# Antibody Fv design against a viral glutaredoxin

Target, a viral glutaredoxin: MIKLFKTENCPACKALLQELTKRNIPYEVVSDLTFAAEHGIRSAPAILTKEGTVLRTSQEIMKFLKAA

Starting Fv: VH: QVQLLESGGKLVKPGGSLRLSCAASGFTFSDYSMIWIRQAPGKGLEWISYIAAVNGRTIYADSLMGRFTISRDNAKNSLYLQMNSLRTEDTAVYYCARREIYTEYRGRPSDRETHWGQGTLVTVSS VL: DIVMTQSPLSLPVTPGEPASISCRSSQSLLFGGFKAPLEWYLQKPGQSPQLLIYLVSNRASGVPDRFSGSGSGTDFTLKISRVEAEDAGVYYCMQLWTLRATFGGGTKVEIK

The two are predicted to dock like this:
């Protein structure tokens, strides 16, 4: 299952959550700093794929959503 | 169920070496970063080492002064601590622990437990 | 390393009364919109430590609701609304702000 990294008060995170739900893509939500540090994530939103790839940019995330 | 079992603790003379093992079961070991923590008799908890799941990055407490090496073998579901140049102050119960990843699925937390082993006693004495 | 300072060091409590334990970090654990990586553990005699609270205020699985955590920045508190005999032991706070975790010195809760 993919992991969505999000923070509080994040409009882009909310939009991504809505899009994942709309597309019936199952996801877990992660919001802790240790996880972010471990994966080199400096901002939200970000997606960790099942393969261990981190998607950070809008372009990477949109490409993932189109392929899903 | 998640289980962590430390082994290899014994009496060792100062200056000696010892390798501790932690056998993991009940979860996908390679997905989790792992930690060693120790507790000297009658003392508090001391974090001593960390190994990342993602890239195998290792981090050590400064108090170890480079004497210990953490490693893992994902194929054997095992975590290790190589301890060299042992000193009497290294006498402690050594715990392995799984670094928890706190997630939510459909608004529900998926894992809200910390898993530590029962510990293995290392005694460093002449 | 981030130093975690607990108070009090020892806390005798009458069953049914509240208890409060303080933990102070040498550096702020605030960073943007992330939840602070601050945990509380209980170590009962002869046992390994068990997680009570994670991310400042979230109770771990199976932890009774009489336990609550609060705080931000450098000041964090664990409260037990009505202490029970089984709550005796040593309580530790821990930070995971950097991957170099550190523990507080512990607070021994004794039941009278």
């Amino acid at each position: 299952m993919i992991k969505l990294f999000k923070t509080e008060n994040c409009p882009a995170c909310k939009a991504l959550l809505q899009e994942l739900t709309k597309r019936n893509i199952p996801y877990e939500v992660v919001s802790d700093l240790t996880f972010a540090a471990e994966h080199g994530i400096r901002s939200a939103p970000a997606i960790l794929t099942k393969e261990g790839t981190v998607l950070r940019t809008s372009q990477e995330i949109m490409k993932f959503l189109k392929a899903a | 169920q998640v289980q962590l079992l430390e082994s290899g603790g014994k009496l060792v003379k100062p200056g000696g070496s010892l390798r501790l093992s932690c056998a993991a079961s009940g979860f996908t070991f390679s997905d989790y970063s792992m930690i060693w923590i120790r507790q000297a008799p009658g003392k508090g908890l001391e974090w001593i080492s960390y190994i990342a799941a993602v890239n195998g990055r290792t981090i050590y407490a400064d108090s170890l002064m480079g004497r210990f090496t953490i490693s893992r073998d994902n194929a054997k579901n095992s975590l290790y601590l190589q301890m060299n140049s042992l000193r009497t102050e290294d006498t402690a119960v050594y715990y392995c622990a799984r670094r928890e990843i706190y997630t939510e699925y459909r608004g529900r937390p998926s894992d809200r437990e910390t898993h530590w082993g029962q510990g293995t006693l290392v005694t460093v004495s002449s | 390393d981030i130093v975690m300072t607990q108070s009090p060091l020892s806390l005798p409590v009458t069953p049914g009364e509240p208890a409060s334990i303080s933990c102070r970090s040498s550096q702020s654990l605030l960073f943007g919109g992330f939840k602070a990586p601050l945990e509380w553990y209980l170590q009962k005699p002869g046992q390994s430590p068990q997680l009570l609270i994670y991310l400042v205020s979230n109770r771990a699985s199976g932890v009774p609701d009489r336990f609550s955590g609060s705080g931000s920045g450098t000041d964090f508190t664990l409260k037990i609304s009505r202490v029970e005999a089984e709550d005796a032991g040593v309580y530790y706070c821990m930070q995971l702000w950097t991957l170099r975790a550190t523990f507080g010195g512990g607070t021994k809760v004794e039941i009278k």

The site centers on the target's L33–H39 helix, the strand at E28–V30 and nearby loops. Heavy and light residues belong to the antibody and are numbered sequentially along each chain. All structures and outcomes here come from computational prediction, with no binding measured. Each variant is built on the running best and compared with it.

## The heavy chain contacts and the light chain rim

The first variant combines heavy S33D, heavy T103H and light L96I. Heavy S33 hydrogen-bonds to target E38, heavy T103 rests on E28 and V30, and the light L96 backbone bonds to T34. The set is expected to reduce affinity sharply, and no reliable pose emerges. An aspartate beside E38 may be repelled, but the edits cannot be separated.

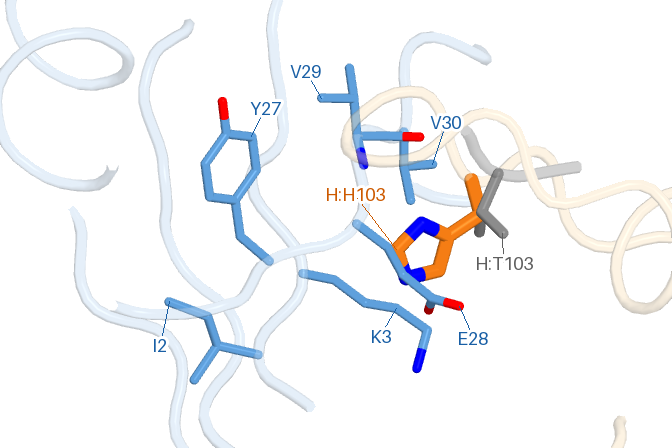
Heavy T103H overlaid on the starting pose near target E28, V29 and V30, with the old side chain gray, the new one orange and target residues blue. Each close-up shows one of several predicted models, with close polar atoms joined by dashes; the text goes by what most predictions agree on, which may be fewer bonds.

Heavy R99T replaces an arginine that hydrogen-bonds to and lies against target T34. Predicted binding is greatly diminished. The complex cannot be placed with confidence, and threonine is probably too short to reach T34.

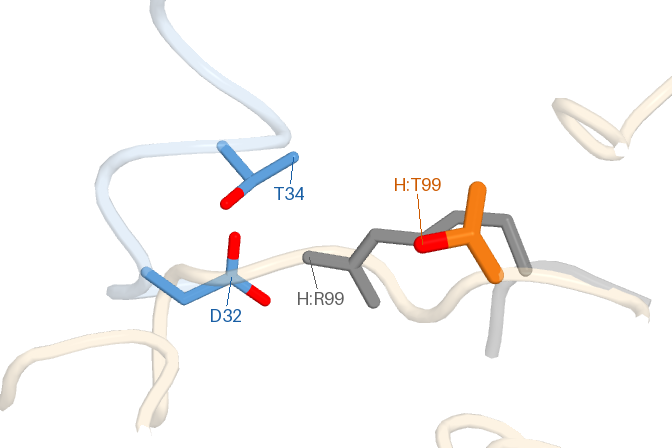
Heavy R99T overlaid on the starting pose, with target D32 and T34.

Heavy Y105L changes the ring that covers target M1. This is expected to reduce affinity greatly. No dependable pose results, though leucine plausibly lacks the broad face needed here.

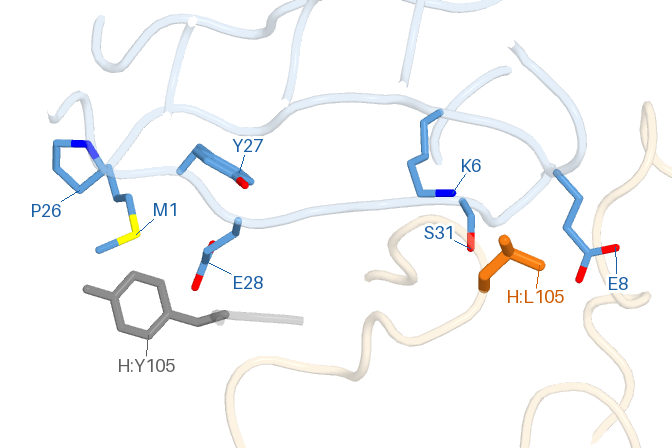
Heavy Y105L overlaid on the starting pose near target M1, Y27 and E28.

Light G33A adds a methyl group where glycine grazes target T7 and E8. The edit is predicted to diminish binding. The pose becomes uncertain; the loop may rely on backbone angles that glycine adopts easily.

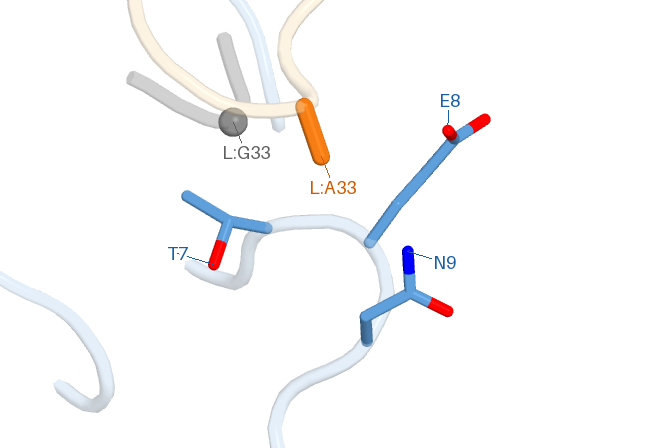
Light G33A overlaid on the starting pose beside target T7, E8 and N9.

Heavy T103S, light F34G and light W97Y come together. Heavy T103 contacts target E28 and V30, light F34 contacts T7, L33 and A36, and light W97 contacts L33. A large reduction in affinity is expected, with no trustworthy pose. Removing the F34 side chain is a plausible cause, but it is not isolated. The starting design remains the running best.

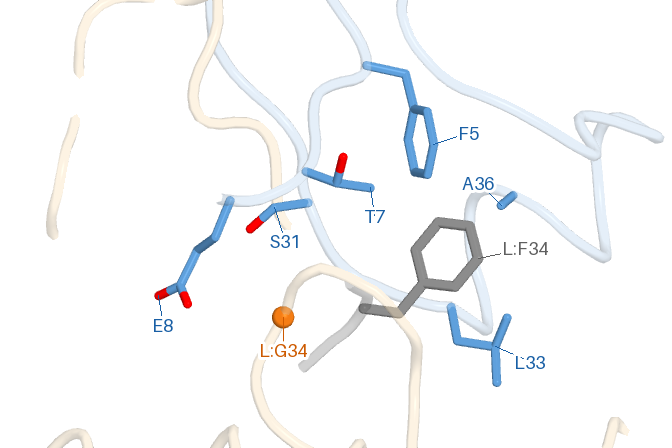
Light F34G overlaid on the starting pose near target T7, L33 and A36.

## Around target L33 and the helix end

Light F31L, F34L and T98L bring in three leucines. Both phenylalanines touch target L33, F34 also meets T7 and A36, and T98 has no consistent partner. The combination is predicted to boost binding and becomes the running best. Light L31 only brushes L33, light L34 sits on F5, T7 and L33, and light L98 just reaches A37. Heavy A52 and A53 gain contacts with E38 and heavy T103 with K3, while heavy R99 loses its packing on T34. A small shift of the whole Fv may contribute, so no single edit gets the credit.

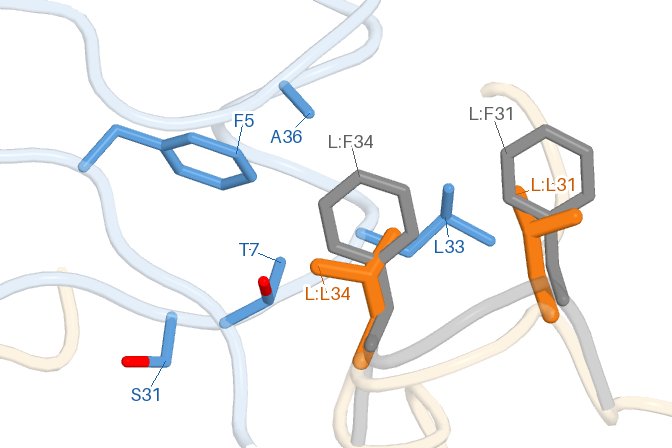
Light F34L and F31L with target F5, T7, L33 and A36.

Heavy A53Y enlarges a residue whose backbone bonds to target E38. It is expected to enhance affinity and is carried forward. The tyrosine keeps that bond, lies across E38 and H39, and hydrogen-bonds to H39. Covering the helix end with a polar-tipped ring apparently outweighs the E38 contacts lost by heavy A52 and light L99.

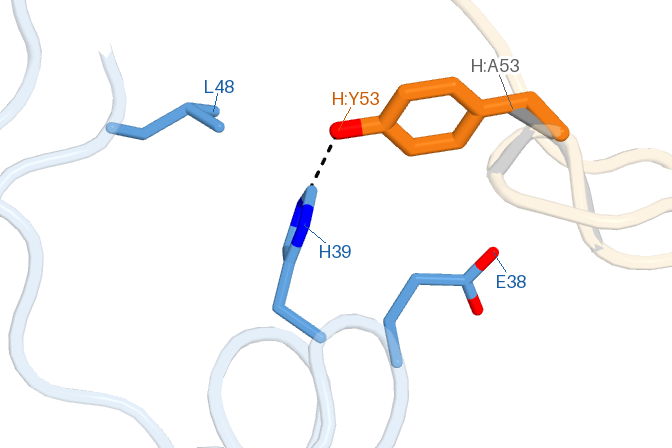
Heavy A53Y with target E38, H39 and L48.

Light W97F shrinks a ring lying on target L33. Predicted binding is about the same, so tryptophan stays. Phenylalanine still covers L33 and light L31 moves closer to it, suggesting that one ring suffices.

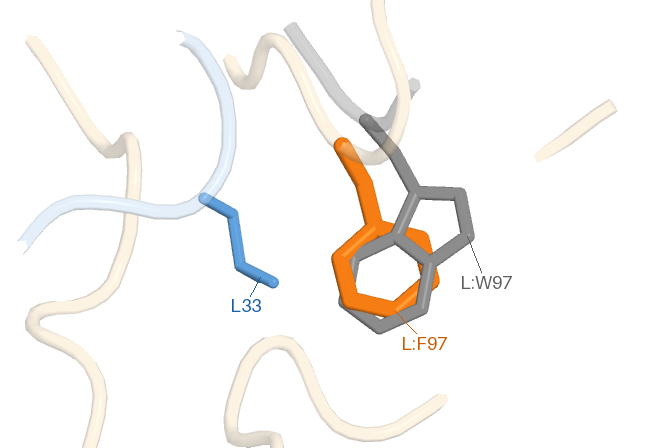
Light W97F beside target L33.

Heavy Y53Q exchanges the tyrosine on target E38 and H39 for a flexible amide. It is expected to reduce affinity and is not kept. Only the backbone bond to E38 survives, which suggests that the tyrosine side chain supplied the earlier gain.

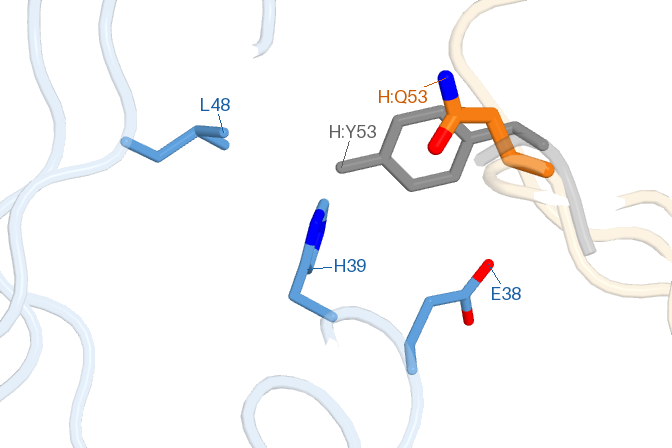
Heavy Y53Q with target E38, H39 and L48.

Light L96F alters a leucine resting on target T34. Little change in binding is predicted, and leucine is retained. The ring also meets T34; light L99 regains E38, while heavy Y53 loses its packing and backbone bond there. These shifts may offset one another.

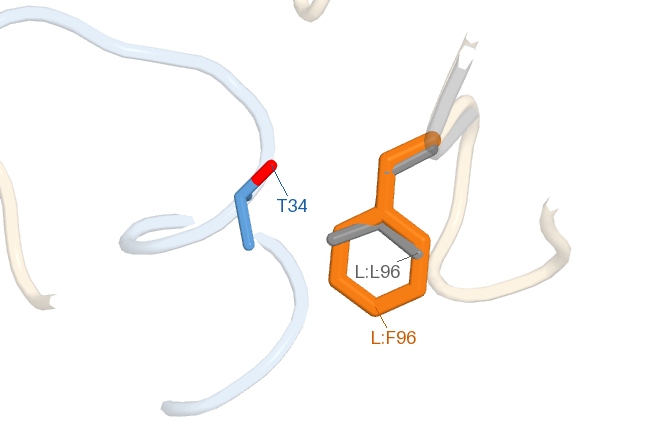
Light L96F beside target T34.

The next variant joins heavy A52V, light L34F and light W97Y. Heavy A52 skims target E38, light L34 contacts F5, T7 and L33, and light W97 contacts L33. Together they are predicted to boost binding strongly, giving a new running best. Heavy V52 presses on E38 and light Y97 stays on L33. Light F34 keeps the leucine's partners and adds S31, D32, A36, I41, R42 and S43. Heavy Y53 gains F35 but loses its backbone bond to E38, and the light L96 backbone bonds to T34 again.

Filling the pocket around light F34 is a likely contributor, though not isolated. The same residue reached much less of the target in the starting design, so its fit seems to depend on its surroundings.

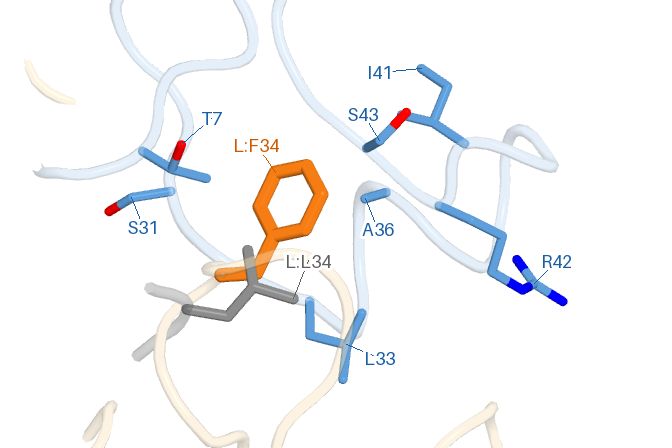
Light L34F among target T7, S31, L33, A36, I41, R42 and S43.

## Backbone contacts at T34 and V29

Light L96V shortens a residue that touches target T34 and bonds to it through the backbone. Expected affinity is essentially unchanged, and the edit is left out. Valine preserves the bond, while both it and light L99 lose packing on T34. That packing seems to matter little.

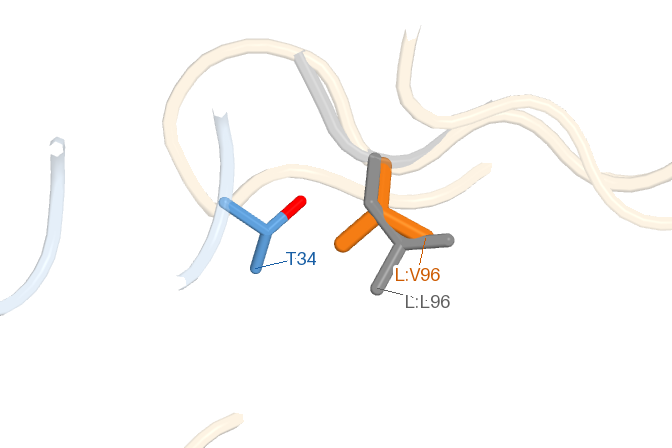
Light L96V beside target T34.

Heavy E104F changes a residue whose backbone pairs with that of target V29. It is predicted to leave binding about level, so glutamate stays. The pairing persists, as suits a contact that does not use the side chain.

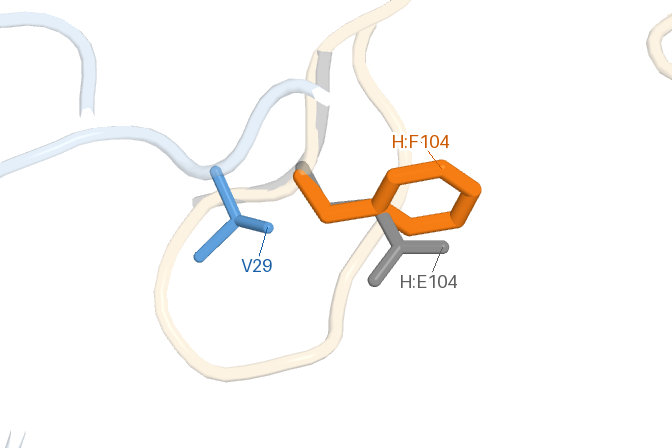
Heavy E104F beside target V29.

## The light chain pocket and the R42 loop

Light G33D, F34L and Y97F are made together. G33 grazes target T7 and E8, F34 fills the pocket between F5, L33 and the I41–S43 loop, and Y97 touches L33. The variant is expected to reduce affinity and is dropped. Light D33 contacts T7 and bonds to the N9 backbone, and light F97 keeps L33, but light L34 reaches only F5, T7 and L33. Backbone bonds from light K35 to S31 and light L96 to T34 disappear. A poorly filled pocket, the missing glycine or both could be responsible.

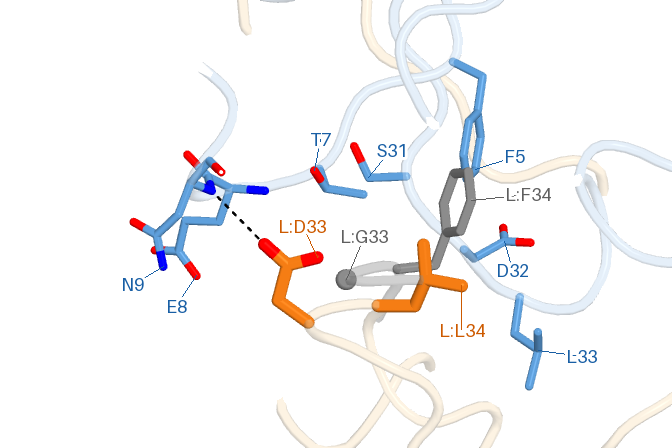
Light F34L and G33D with target F5, T7, N9 and L33.

Light Y97F alone removes the hydroxyl from the ring on target L33. No real change in binding is predicted, and tyrosine remains. The L33 contact holds, so the hydroxyl looks dispensable, and the previous loss more likely comes from light positions 33 or 34.

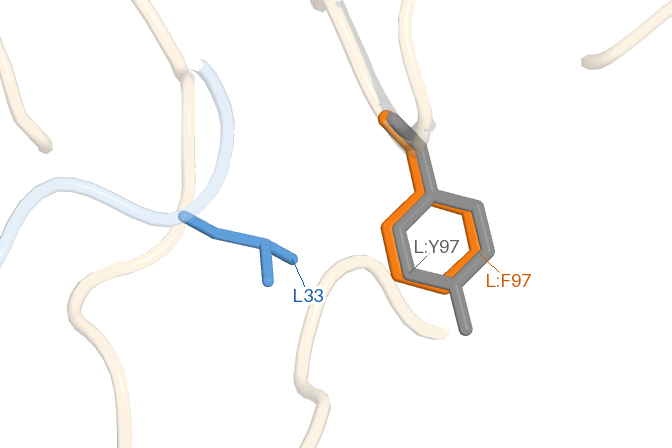
Light Y97F beside target L33.

Heavy T103S is combined with light L31F and F34V. Heavy T103 touches target K3 and E28 and bonds to E28, light L31 meets L33 and R42, and light F34 occupies the pocket. Binding is predicted to diminish, leaving the running best in place. Serine keeps E28 but loses K3, light F31 loses R42, and light V34 retains only T7 and L33. Light K35 also leaves S31. An underfilled pocket again fits, although every edit sheds contacts.

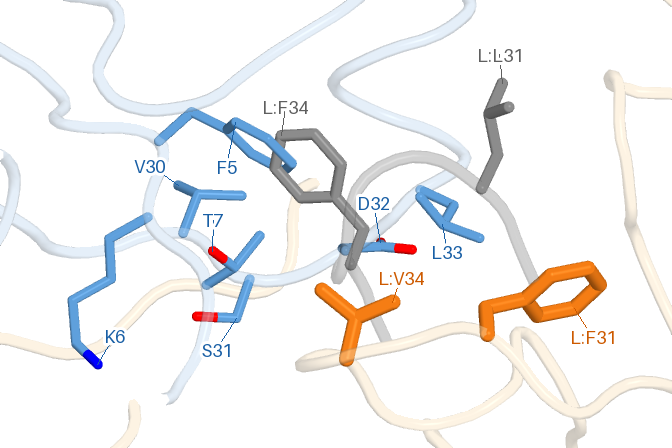
Light F34V and L31F with target F5, T7, S31 and L33.

Light L98T restores the original residue where leucine lightly touches target A37 and R42. This is expected to reduce affinity, so leucine stays. Threonine finds no stable partner, light L99 loses A37, and light F34 trades R42 for A44. The leucine may help position its neighbors despite its own faint contacts.

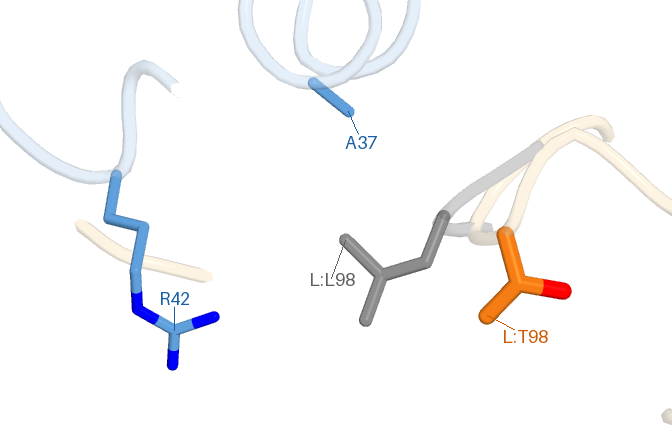
Light L98T with target A37 and R42.

Light G32N adds a side chain where glycine skims target T7, R42 and S43. Predicted binding holds about steady, and the edit is not adopted. Asparagine bonds to the R42 backbone while light F34 loses I41, perhaps an even trade.

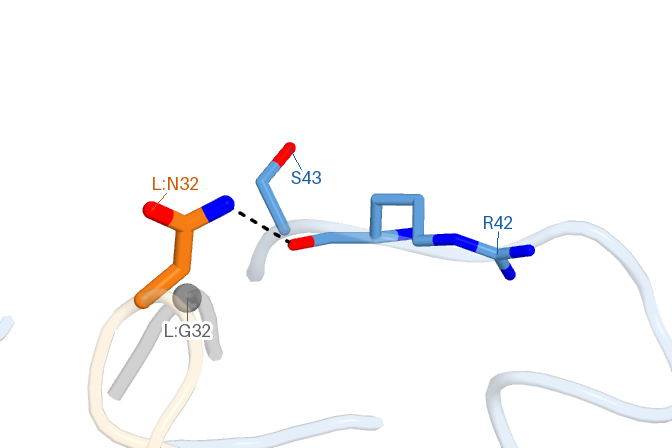
Light G32N with target R42 and S43.

## The resulting Fv

The best design overall carries heavy A52V and A53Y with light F31L, W97Y and T98L, and has light F34 restored. Its modelled interface is confident, and its expected affinity is greatly enhanced over the start.

Final Fv: VH: QVQLLESGGKLVKPGGSLRLSCAASGFTFSDYSMIWIRQAPGKGLEWISYIVYVNGRTIYADSLMGRFTISRDNAKNSLYLQMNSLRTEDTAVYYCARREIYTEYRGRPSDRETHWGQGTLVTVSS VL: DIVMTQSPLSLPVTPGEPASISCRSSQSLLLGGFKAPLEWYLQKPGQSPQLLIYLVSNRASGVPDRFSGSGSGTDFTLKISRVEAEDAGVYYCMQLYLLRATFGGGTKVEIK

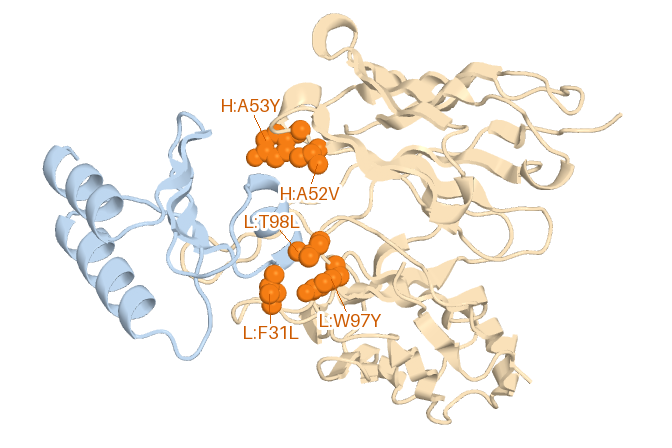
The whole final complex, with the target pale blue, the Fv pale orange and side chains that differ from the start as orange spheres.

## What this target wants

The predictions favor nonpolar cover around target L33: phenylalanine at light 34 in the final setting, an aromatic ring at light 97, and leucine at light 98 alongside. At the helix end they favor tyrosine at heavy 53 over alanine or glutamine, with heavy S33 and Y50 donating hydrogen bonds to E38. Heavy T103 holds K3 and E28 in the best design, while light 96 and heavy 104, which bond through the backbone, tolerate the single edits tried.

The predictions argue against shortening heavy R99, replacing the heavy Y105 ring or adding a side chain at light G33. With less certainty, because these edits came in groups, they also disfavor shrinking light F34 in the final design and placing an acid at heavy 33 next to target E38.